Designing a minibinder for a DUF35 domain-containing protein

The binder covers a surface of strands and neighbouring loops and helices, where aromatic and aliphatic side chains mix with polar ones. The target is a DUF35 domain-containing protein from Actinomycetes, possibly just one domain of it, and the binder is a helical protein of 69 residues.

Target sequence: MPRPADALPADFADIHPDAWTEPFWLATREHRLTIPKCTNCDTFRFPPGPFCHVCRRQEVEQVEISGVGTVYTYTVVRHAVVPALAGSVPYVIAVLEFDDAPGVRMIANIVESDVDAVRVGSRVQLAWDDIDDEVTVPRFRPAAG

Starting binder: GDYFYYFFKFFAPNAFELAAALYYLYEYGEPIDIDEDNFEEIYEDLREYFDELGDEDDFYYILYYLLFR

Here is the predicted structure of the unmutated complex.
């Protein structure tokens, strides 16, 4: 599949997983979005990390979510901070909340949209960005509600 | 513990802009549109307001603070 044409350049997808983030990245290679949920108190946490912020226990279950969500806030980036982004501006970076993972906020690039159409409250859905055989990044595109 | 810092750095190469969107949403009720005319002013406002954090990665820490406020 072609990458979303307006996705951030592949050069910015240089991931370095650790023990806590590796399950997330492995799932994305299968086009599955997973969020860790504490097995003791059922609190979702993101980014993945060693301790539940509610009960301080470590054990998690990886829960696949739909990726349907809502823009909590966003920015339209109009100025390339490095030359590699000069062809990408304007682009949207958003903070998203998800129907299936209460309390989670995820930072993501909004793609396949007029940048001026994104609003607080806009509905979004997954738009997988297959960078190469090893790296897939979740991006998000407008959804019908 | 730098897990949060490194993870967000990957997803948000422009942490300053997103931190500004959160800050202005909280202070003024809507995110701000950053352009060439206002970039430096917004940058200095956030730096001065959050200067107490005090290192080169301040915007990632500001982003974390605002995100979970």
């Amino acid at each position: 599949m072609p990458r979303p044409a307006d996705a951030l350049p592949a050069d910015f997808a240089d991931i370095h997983p650790d023990a806590w983030t590796e399950p997330f990245w492995l799932a994305t290679r299968e086009h599955r979005l997973t969020i860790p949920k504490c097995t003791n108190c059922d609190t979702f946490r993101f980014p993945p990390g060693p301790f539940c912020h509610v009960c301080r226990r470590q054990e998690v279950e990886q829960v696949e979510i739909s990726g349907v969500g809502t823009v909590y806030t966003y920015t339209v980036v109009r100025h390339a901070v490095v030359p590699a982004l000069a062809g990408s501006v304007p682009y949207v970076i958003a903070v998203l909340e998800f129907d299936d993972a209460p309390g989670v906020r995820m930072i993501a690039n909004i793609v396949e949209s007029d940048v001026d159409a994104v609003r607080v409250g806009s509905r979004v859905q997954l738009a997988w960005d297959d960078i190469d055989d090893e790296v897939t990044v979740p991006r998000f595109r407008p959804a019908a509600g | 513990g730098d897990y949060f810092y490194y993870f967000f750095k990957f997803f948000a190469p422009n942490a300053f802009e997103l931190a500004a969107a959160l800050y202005y949403l909280y202070e003024y009720g809507e995110p701000i549109d950053i352009d060439e005319d206002n970039f430096e002013e917004i940058y200095e406002d956030l730096r001065e307001y959050f200067d107490e954090l005090g290192d080169e990665d301040d915007f990632y820490y500001i982003l974390y603070y605002l995100l979970f406020r």

Every structure and outcome here is a prediction, with no measured affinity behind it. Each round makes two substitutions in the running best, at first the starting binder, and is judged against it.

What happens in round 1, with F to Q at position 8 and L to Q at position 22? Binder F8 rests on target P47 and I107, and L22 on target Y72 and T73.

Result: The pair is predicted to be neutral, and the running best stays. Q8 finds no steady partner, while Q22 hydrogen-bonds to target Y72. Either the changes offset each other or neither matters much.

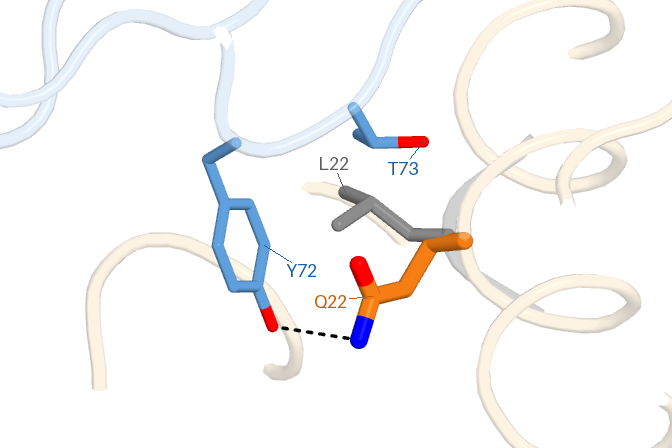
L to Q at position 22 near target Y72 and T73, with the old side chain gray, the new one orange and target residues blue. These views use one predicted model apiece and draw its polar contacts as dashes; the text goes by what most predictions agree on, which may be fewer bonds.

How does round 2 fare, with F to Y at positions 8 and 11? Binder F8 lies against target P47 and I107, and F11 against target F24, W25 and P138.

Result: This design is expected to be a much stronger binder and becomes the running best. Y8 keeps its packing and hydrogen-bonds to the backbone of target I107. Y11 shifts to graze target L8, I107 and R139. Hydroxyls probably suit a site that offers polar partners beside its hydrophobic ones, though neither tyrosine can be credited alone.

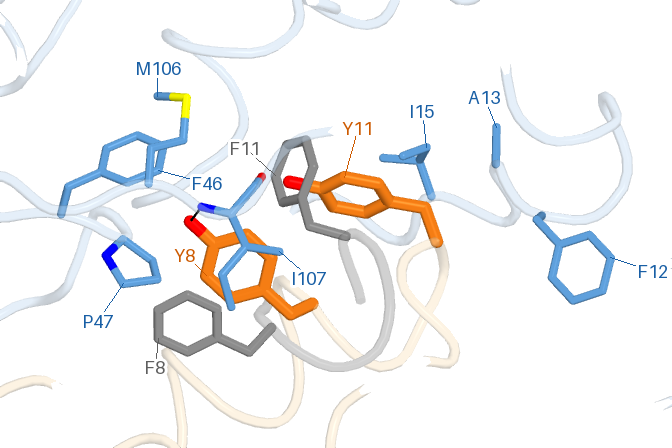
F to Y at positions 8 and 11 near target F12, P47 and I107, with the old binder laid onto the new pose.

What follows from Y to M at position 3 and L to Q at position 67 in round 3? Binder Y3 touches target W20, G49 and P50. L67 meets target V95 and R105, with a backbone hydrogen bond to the latter.

Result: The substitutions are predicted to impair binding and are dropped. M3 lies along target T21, P48, G49 and P50, while Q67 bonds to the backbone of target R105 but leaves V95. Lost hydrophobic packing may be the cost.

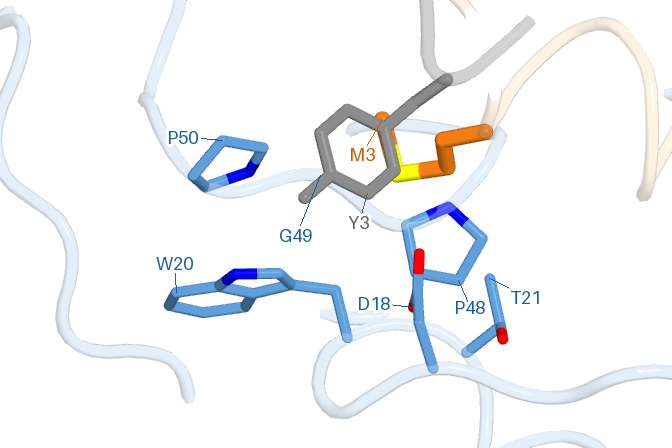
Y to M at position 3 near target W20, T21 and P50.

Round 4 brings F to E at position 10 and L to K at position 25. What do these charges do where binder F10 touches target D14 and L25 touches target T73?

Result: They are predicted to stabilize the complex, and both join the running best. E10 forms a salt bridge with target R139 and packs against target L8 and F12. K25 extends along target Y72, T73 and V120, and binder K9 now pairs with target D14. Complementary charges plausibly help, as may the long carbon chain of lysine.

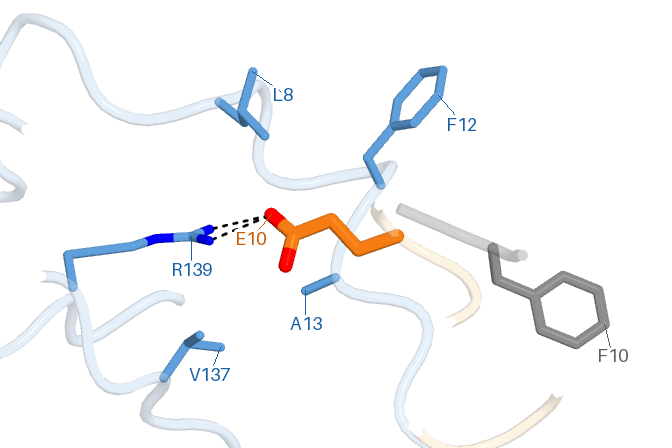
F to E at position 10 near target L8, F12 and R139, with the old binder laid onto the new pose.

What about P to A at position 31 and F to I at position 50 in round 5? Binder P31 sits on target Y74 and V120, while F50 has no regular partner on the target.

Result: The predicted effect is neutral, and neither is kept. A31 retains target Y74 alone, and I50 stays off the interface. The contact from position 31 to target V120 seems dispensable.

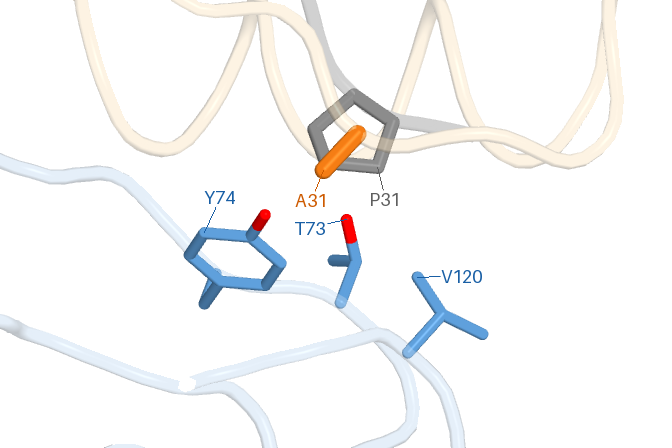
P to A at position 31 near target Y74 and V120.

How does the binder's first loop take P to D at position 13 and N to L at position 14 in round 6? P13 touches target F12. N14 fits against target V77, Y91 and I93, hydrogen-bonding to Y91.

Result: Binding is expected to be about the same, so the running best stands. D13 moves to target V81, and L14 meets target V77, V81 and Y91. Leucine's packing may make up for the missing hydrogen bond.

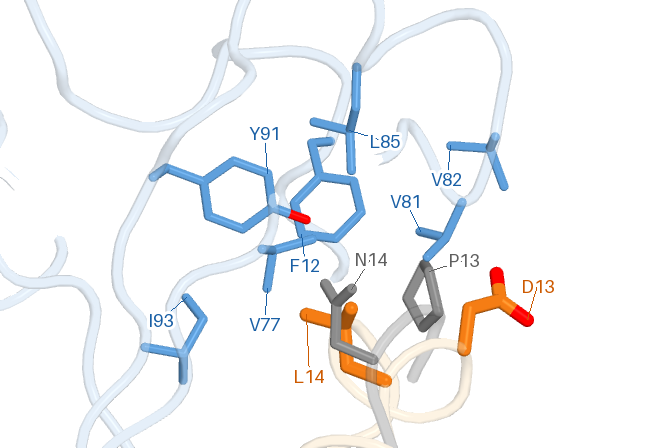
P to D at position 13 and N to L at position 14 near target F12, V77, V81 and Y91.

And if round 7 pairs P to D at position 13 with R to N at position 69? Binder P13 rests on target F12, and the terminal R69 only brushes target R105.

Result: This pair is predicted to be neutral and is set aside. D13 again reaches target V81, and N69 makes no lasting contact. Two similar outcomes suggest that position 13 does not need proline.

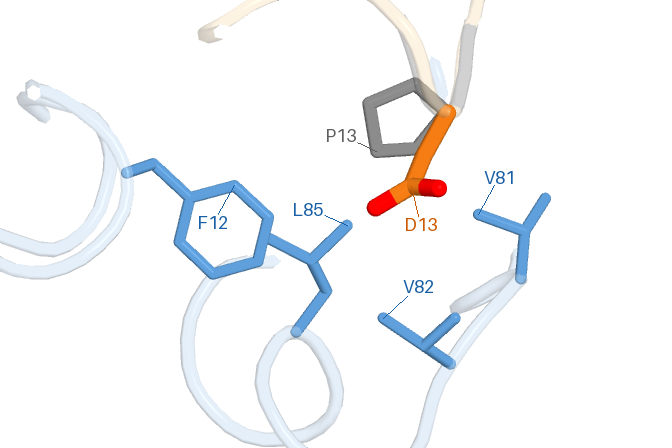
P to D at position 13 near target F12 and V81.

What comes of Y to R at position 8 and L to D at position 18 in round 8? Binder Y8 covers target P47 and I107, bonding to the I107 backbone. L18 nestles against target T75, I93 and I107.

Result: The change is predicted to be deleterious and is not kept. Both new residues touch only target I107, and the salt bridges of binder K9 and E10 disappear. Placing charges against a hydrophobic patch probably costs hydration without repaying it.

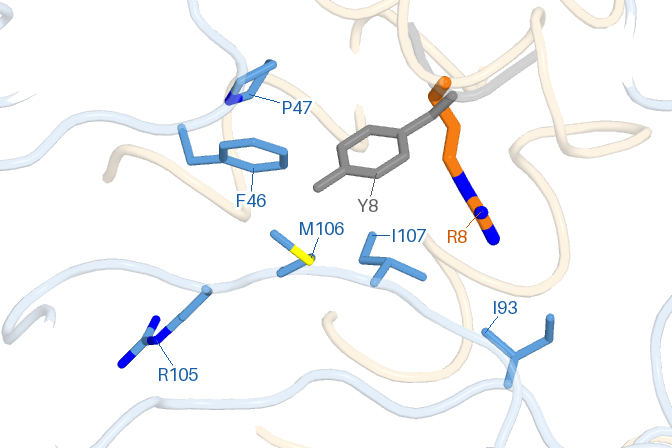
Y to R at position 8 near target P47 and I107.

Round 9 makes E to K at position 17 and L to A at position 22. How does the complex respond, given that binder E17 touches target T75 and L22 spans target Y72, T73 and V95?

Result: The pair is predicted to destabilize it greatly and is discarded. K17 hydrogen-bonds to target T75 and the backbone of V76, but A22 hardly reaches target T73. The binder shifts, and its F7 leaves target T21 and F24. Since glutamine at 22 was tolerated earlier, alanine may simply be too short, though the charge reversal could also be responsible.

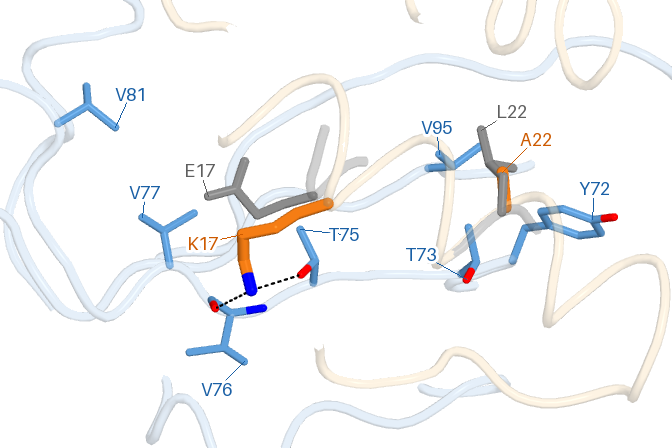
E to K at position 17 and L to A at position 22 near target Y72, T73, T75 and V95.

What of Y to W at position 11 and E to A at position 36 in round 10? In the running best, binder Y11 sits among target L8, I93, I107, A108 and N109, hydrogen-bonding to R139 and the N109 backbone. E36 skims target H79.

Result: A much weaker binder is expected, and the running best holds. W11 lies instead against target I15, W25, V137 and P138, and A36 touches target H79. The larger ring probably cannot reproduce tyrosine's fit and hydrogen bonds.

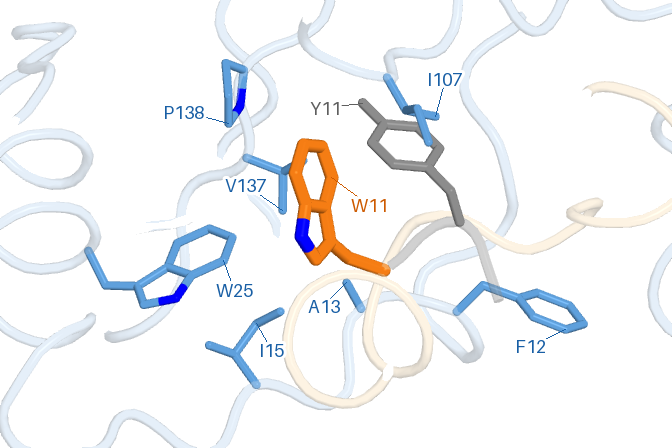
Y to W at position 11 near target I15, W25, V137 and P138, with the old binder laid onto the new pose.

Where do F to V at position 4 and A to R at position 21 lead in round 11? Binder F4 leans on target P47, and A21 makes a backbone hydrogen bond with target T73.

Result: They are predicted to impair binding severely and are dropped. No reliable placement of the binder emerges, so new contacts cannot be read. Arginine might crowd the strand that alanine approaches closely, but that is conjecture.

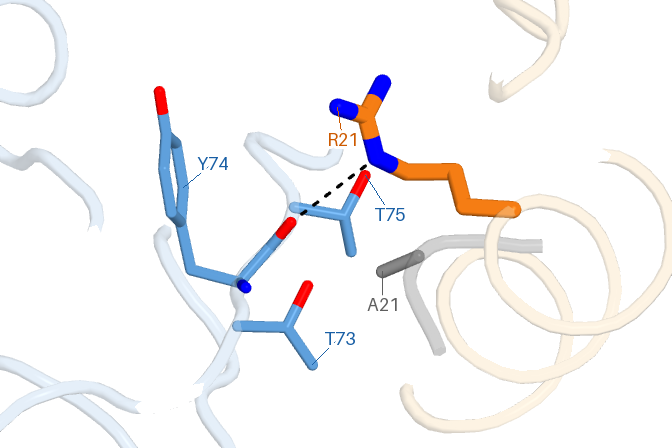
A to R at position 21 near target T73, Y74 and T75.

What do P to Y at position 31 and L to V at position 63 do in round 12? Binder P31 contacts target Y74 and V120, and L63 contacts target I107.

Result: The prediction is neutral, leaving the running best in place. Y31 keeps target Y74, while V63 only grazes target I107. With alanine also tolerated, position 31 appears indifferent to size.

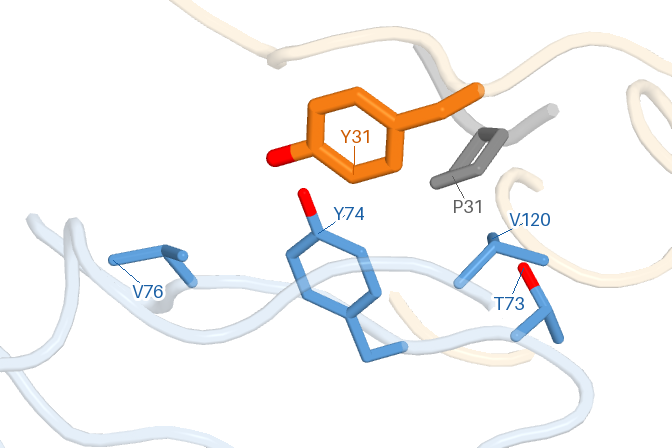
P to Y at position 31 near target Y74 and V120.

Round 13 tries N to Y at position 14 and L to Y at position 18. How do rings serve where binder N14 meets target V77, Y91 and I93, and L18 meets target T75, I93 and I107?

Result: They are predicted to be deleterious and are not retained. Y14 moves to target V82, and Y18 packs against target I93, A94 and I107. Binder Y8 loses its hydrogen bond, suggesting that the added bulk disturbs the neighbouring fit.

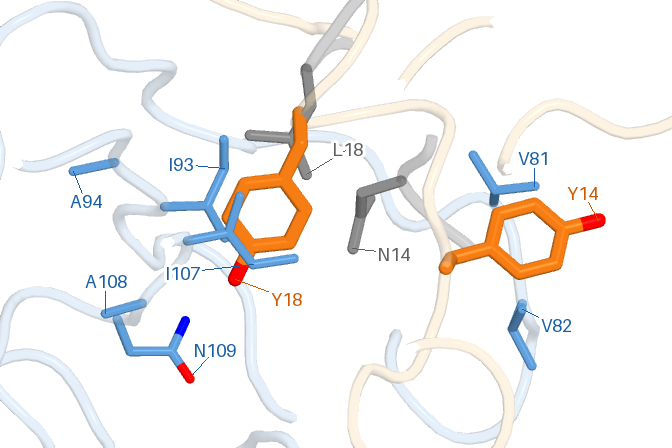
N to Y at position 14 and L to Y at position 18 near target V82, I93, A94 and I107.

What happens with E to F at position 10 and Y to I at position 11 in round 14? Binder E10 touches target L8 and F12 and pairs with R139, while Y11 hydrogen-bonds to target N109 and R139.

Result: This design is expected to be a weaker binder and is passed over. F10 goes to target D14 and H16, and I11 to target F12, A13 and W25. Neither side chain can hydrogen-bond, which likely explains the loss and fits rounds 2 and 4.

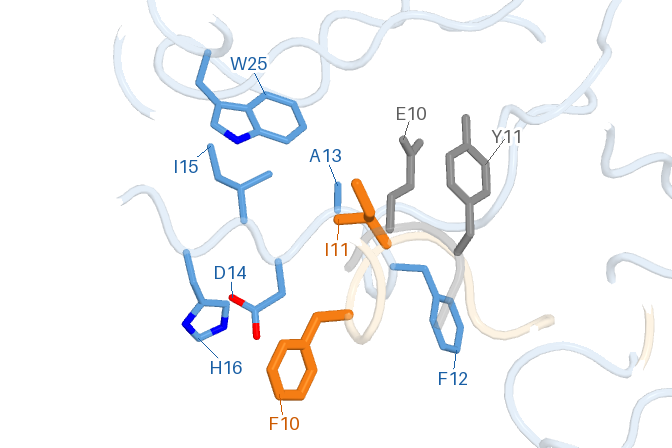
E to F at position 10 and Y to I at position 11 near target F12, D14, H16 and W25, with the old binder laid onto the new pose.

How about F to H at position 7 and L to V at position 66 in round 15? Binder F7 is surrounded by target T21, F24, W25, F46, P47 and P48. L66 lightly touches target R105.

Result: A large predicted destabilization rules the pair out. H7 keeps only target F46, V66 loses contact, and the binder moves, pulling Y8 off target P47 and I107. The smaller, polar histidine is the likelier cause, being a poor match for an aromatic pocket.

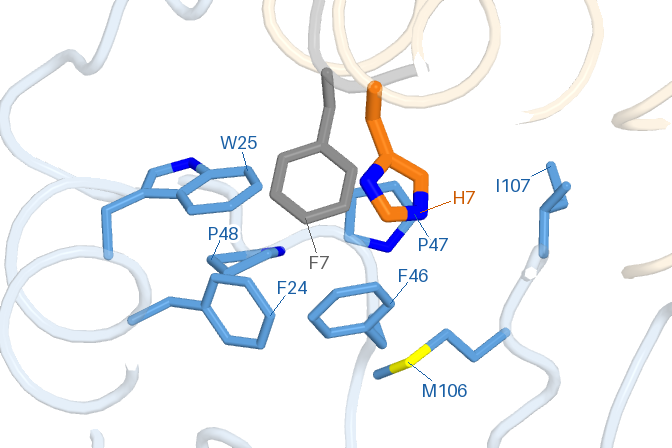
F to H at position 7 near target F24, W25, F46 and P47.

What follows from A to P at position 21 and E to H at position 36 in round 16? Binder A21 has its backbone bond to target T73, and E36 brushes target H79.

Result: The substitutions are predicted to impair binding and are left behind. P21 packs against target T73, Y74, T75 and V95 without that bond, and H36 rests on target H79. Proline lacks an amide hydrogen and may distort the binder's second helix.

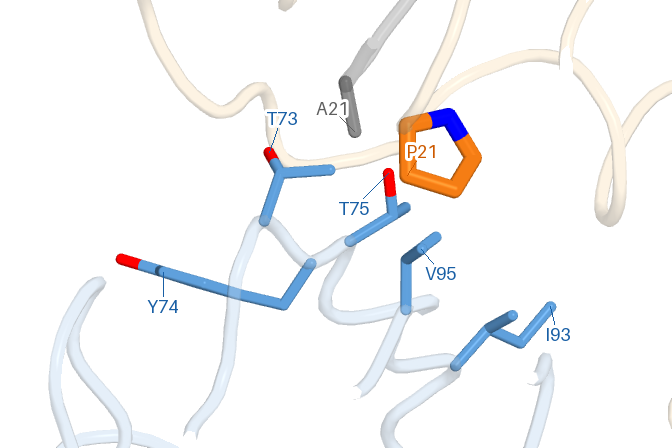
A to P at position 21 near target T73, Y74, T75 and V95.

And L to V at position 18 with D to Q at position 33 in round 17? Binder L18 touches target T75, I93 and I107, and D33 forms a salt bridge with target R78.

Result: The pair is predicted to be strongly deleterious and is not adopted. V18 no longer reaches target T75, Q33 holds target R78 by a hydrogen bond, and binder Y8 and K9 lose their polar links. Shorter reach and lost charge may both contribute, though these modest local changes do not fully explain so large a drop.

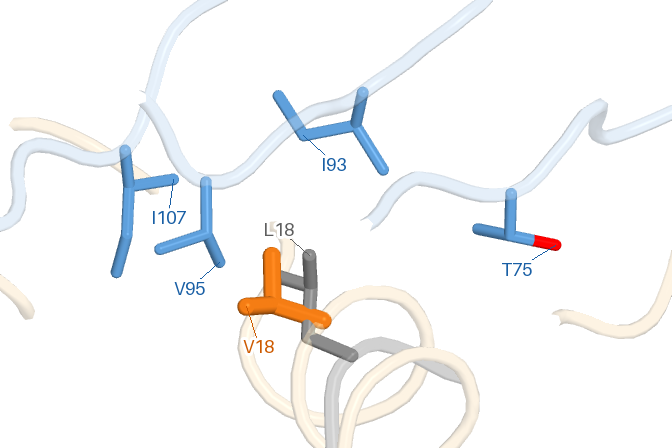
L to V at position 18 near target T75, I93 and I107.

The best design overall comes from round 4. It carries F to Y at positions 8 and 11, F to E at position 10 and L to K at position 25. It is expected to be a much stronger binder than the start, and its interface is modelled with confidence.

Final binder: GDYFYYFYKEYAPNAFELAAALYYKYEYGEPIDIDEDNFEEIYEDLREYFDELGDEDDFYYILYYLLFR

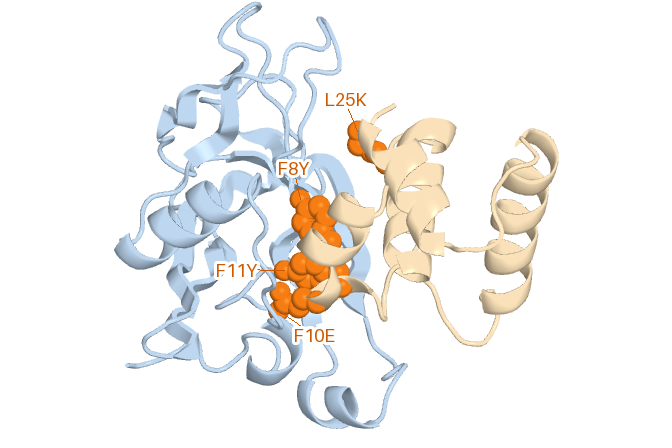
The final complex, with the target pale blue, the binder pale orange and side chains that differ from the start as orange spheres.

What does this target want from a binder? Because substitutions came in pairs, single-position preferences remain inferences. The predictions favor a first helix with phenylalanine at 7 in the pocket of target F24, W25 and F46, and tyrosines at 8 and 11 that both pack and hydrogen-bond around target I107, N109 and R139. They favor glutamate at 10 and aspartate at 33 facing target R139 and R78. Along the second helix, they favor leucine at 18 against target I93 and I107, alanine at 21, a side chain of leucine's reach at 22 and lysine at 25. Leucine at 67 adds packing on target V95.

Binder positions 13, 31, 50 and 69 look permissive. The predictions argue against histidine at 7, arginine at 8, tryptophan or isoleucine at 11, a charged, bulkier or shorter residue at 18, and arginine or proline at 21.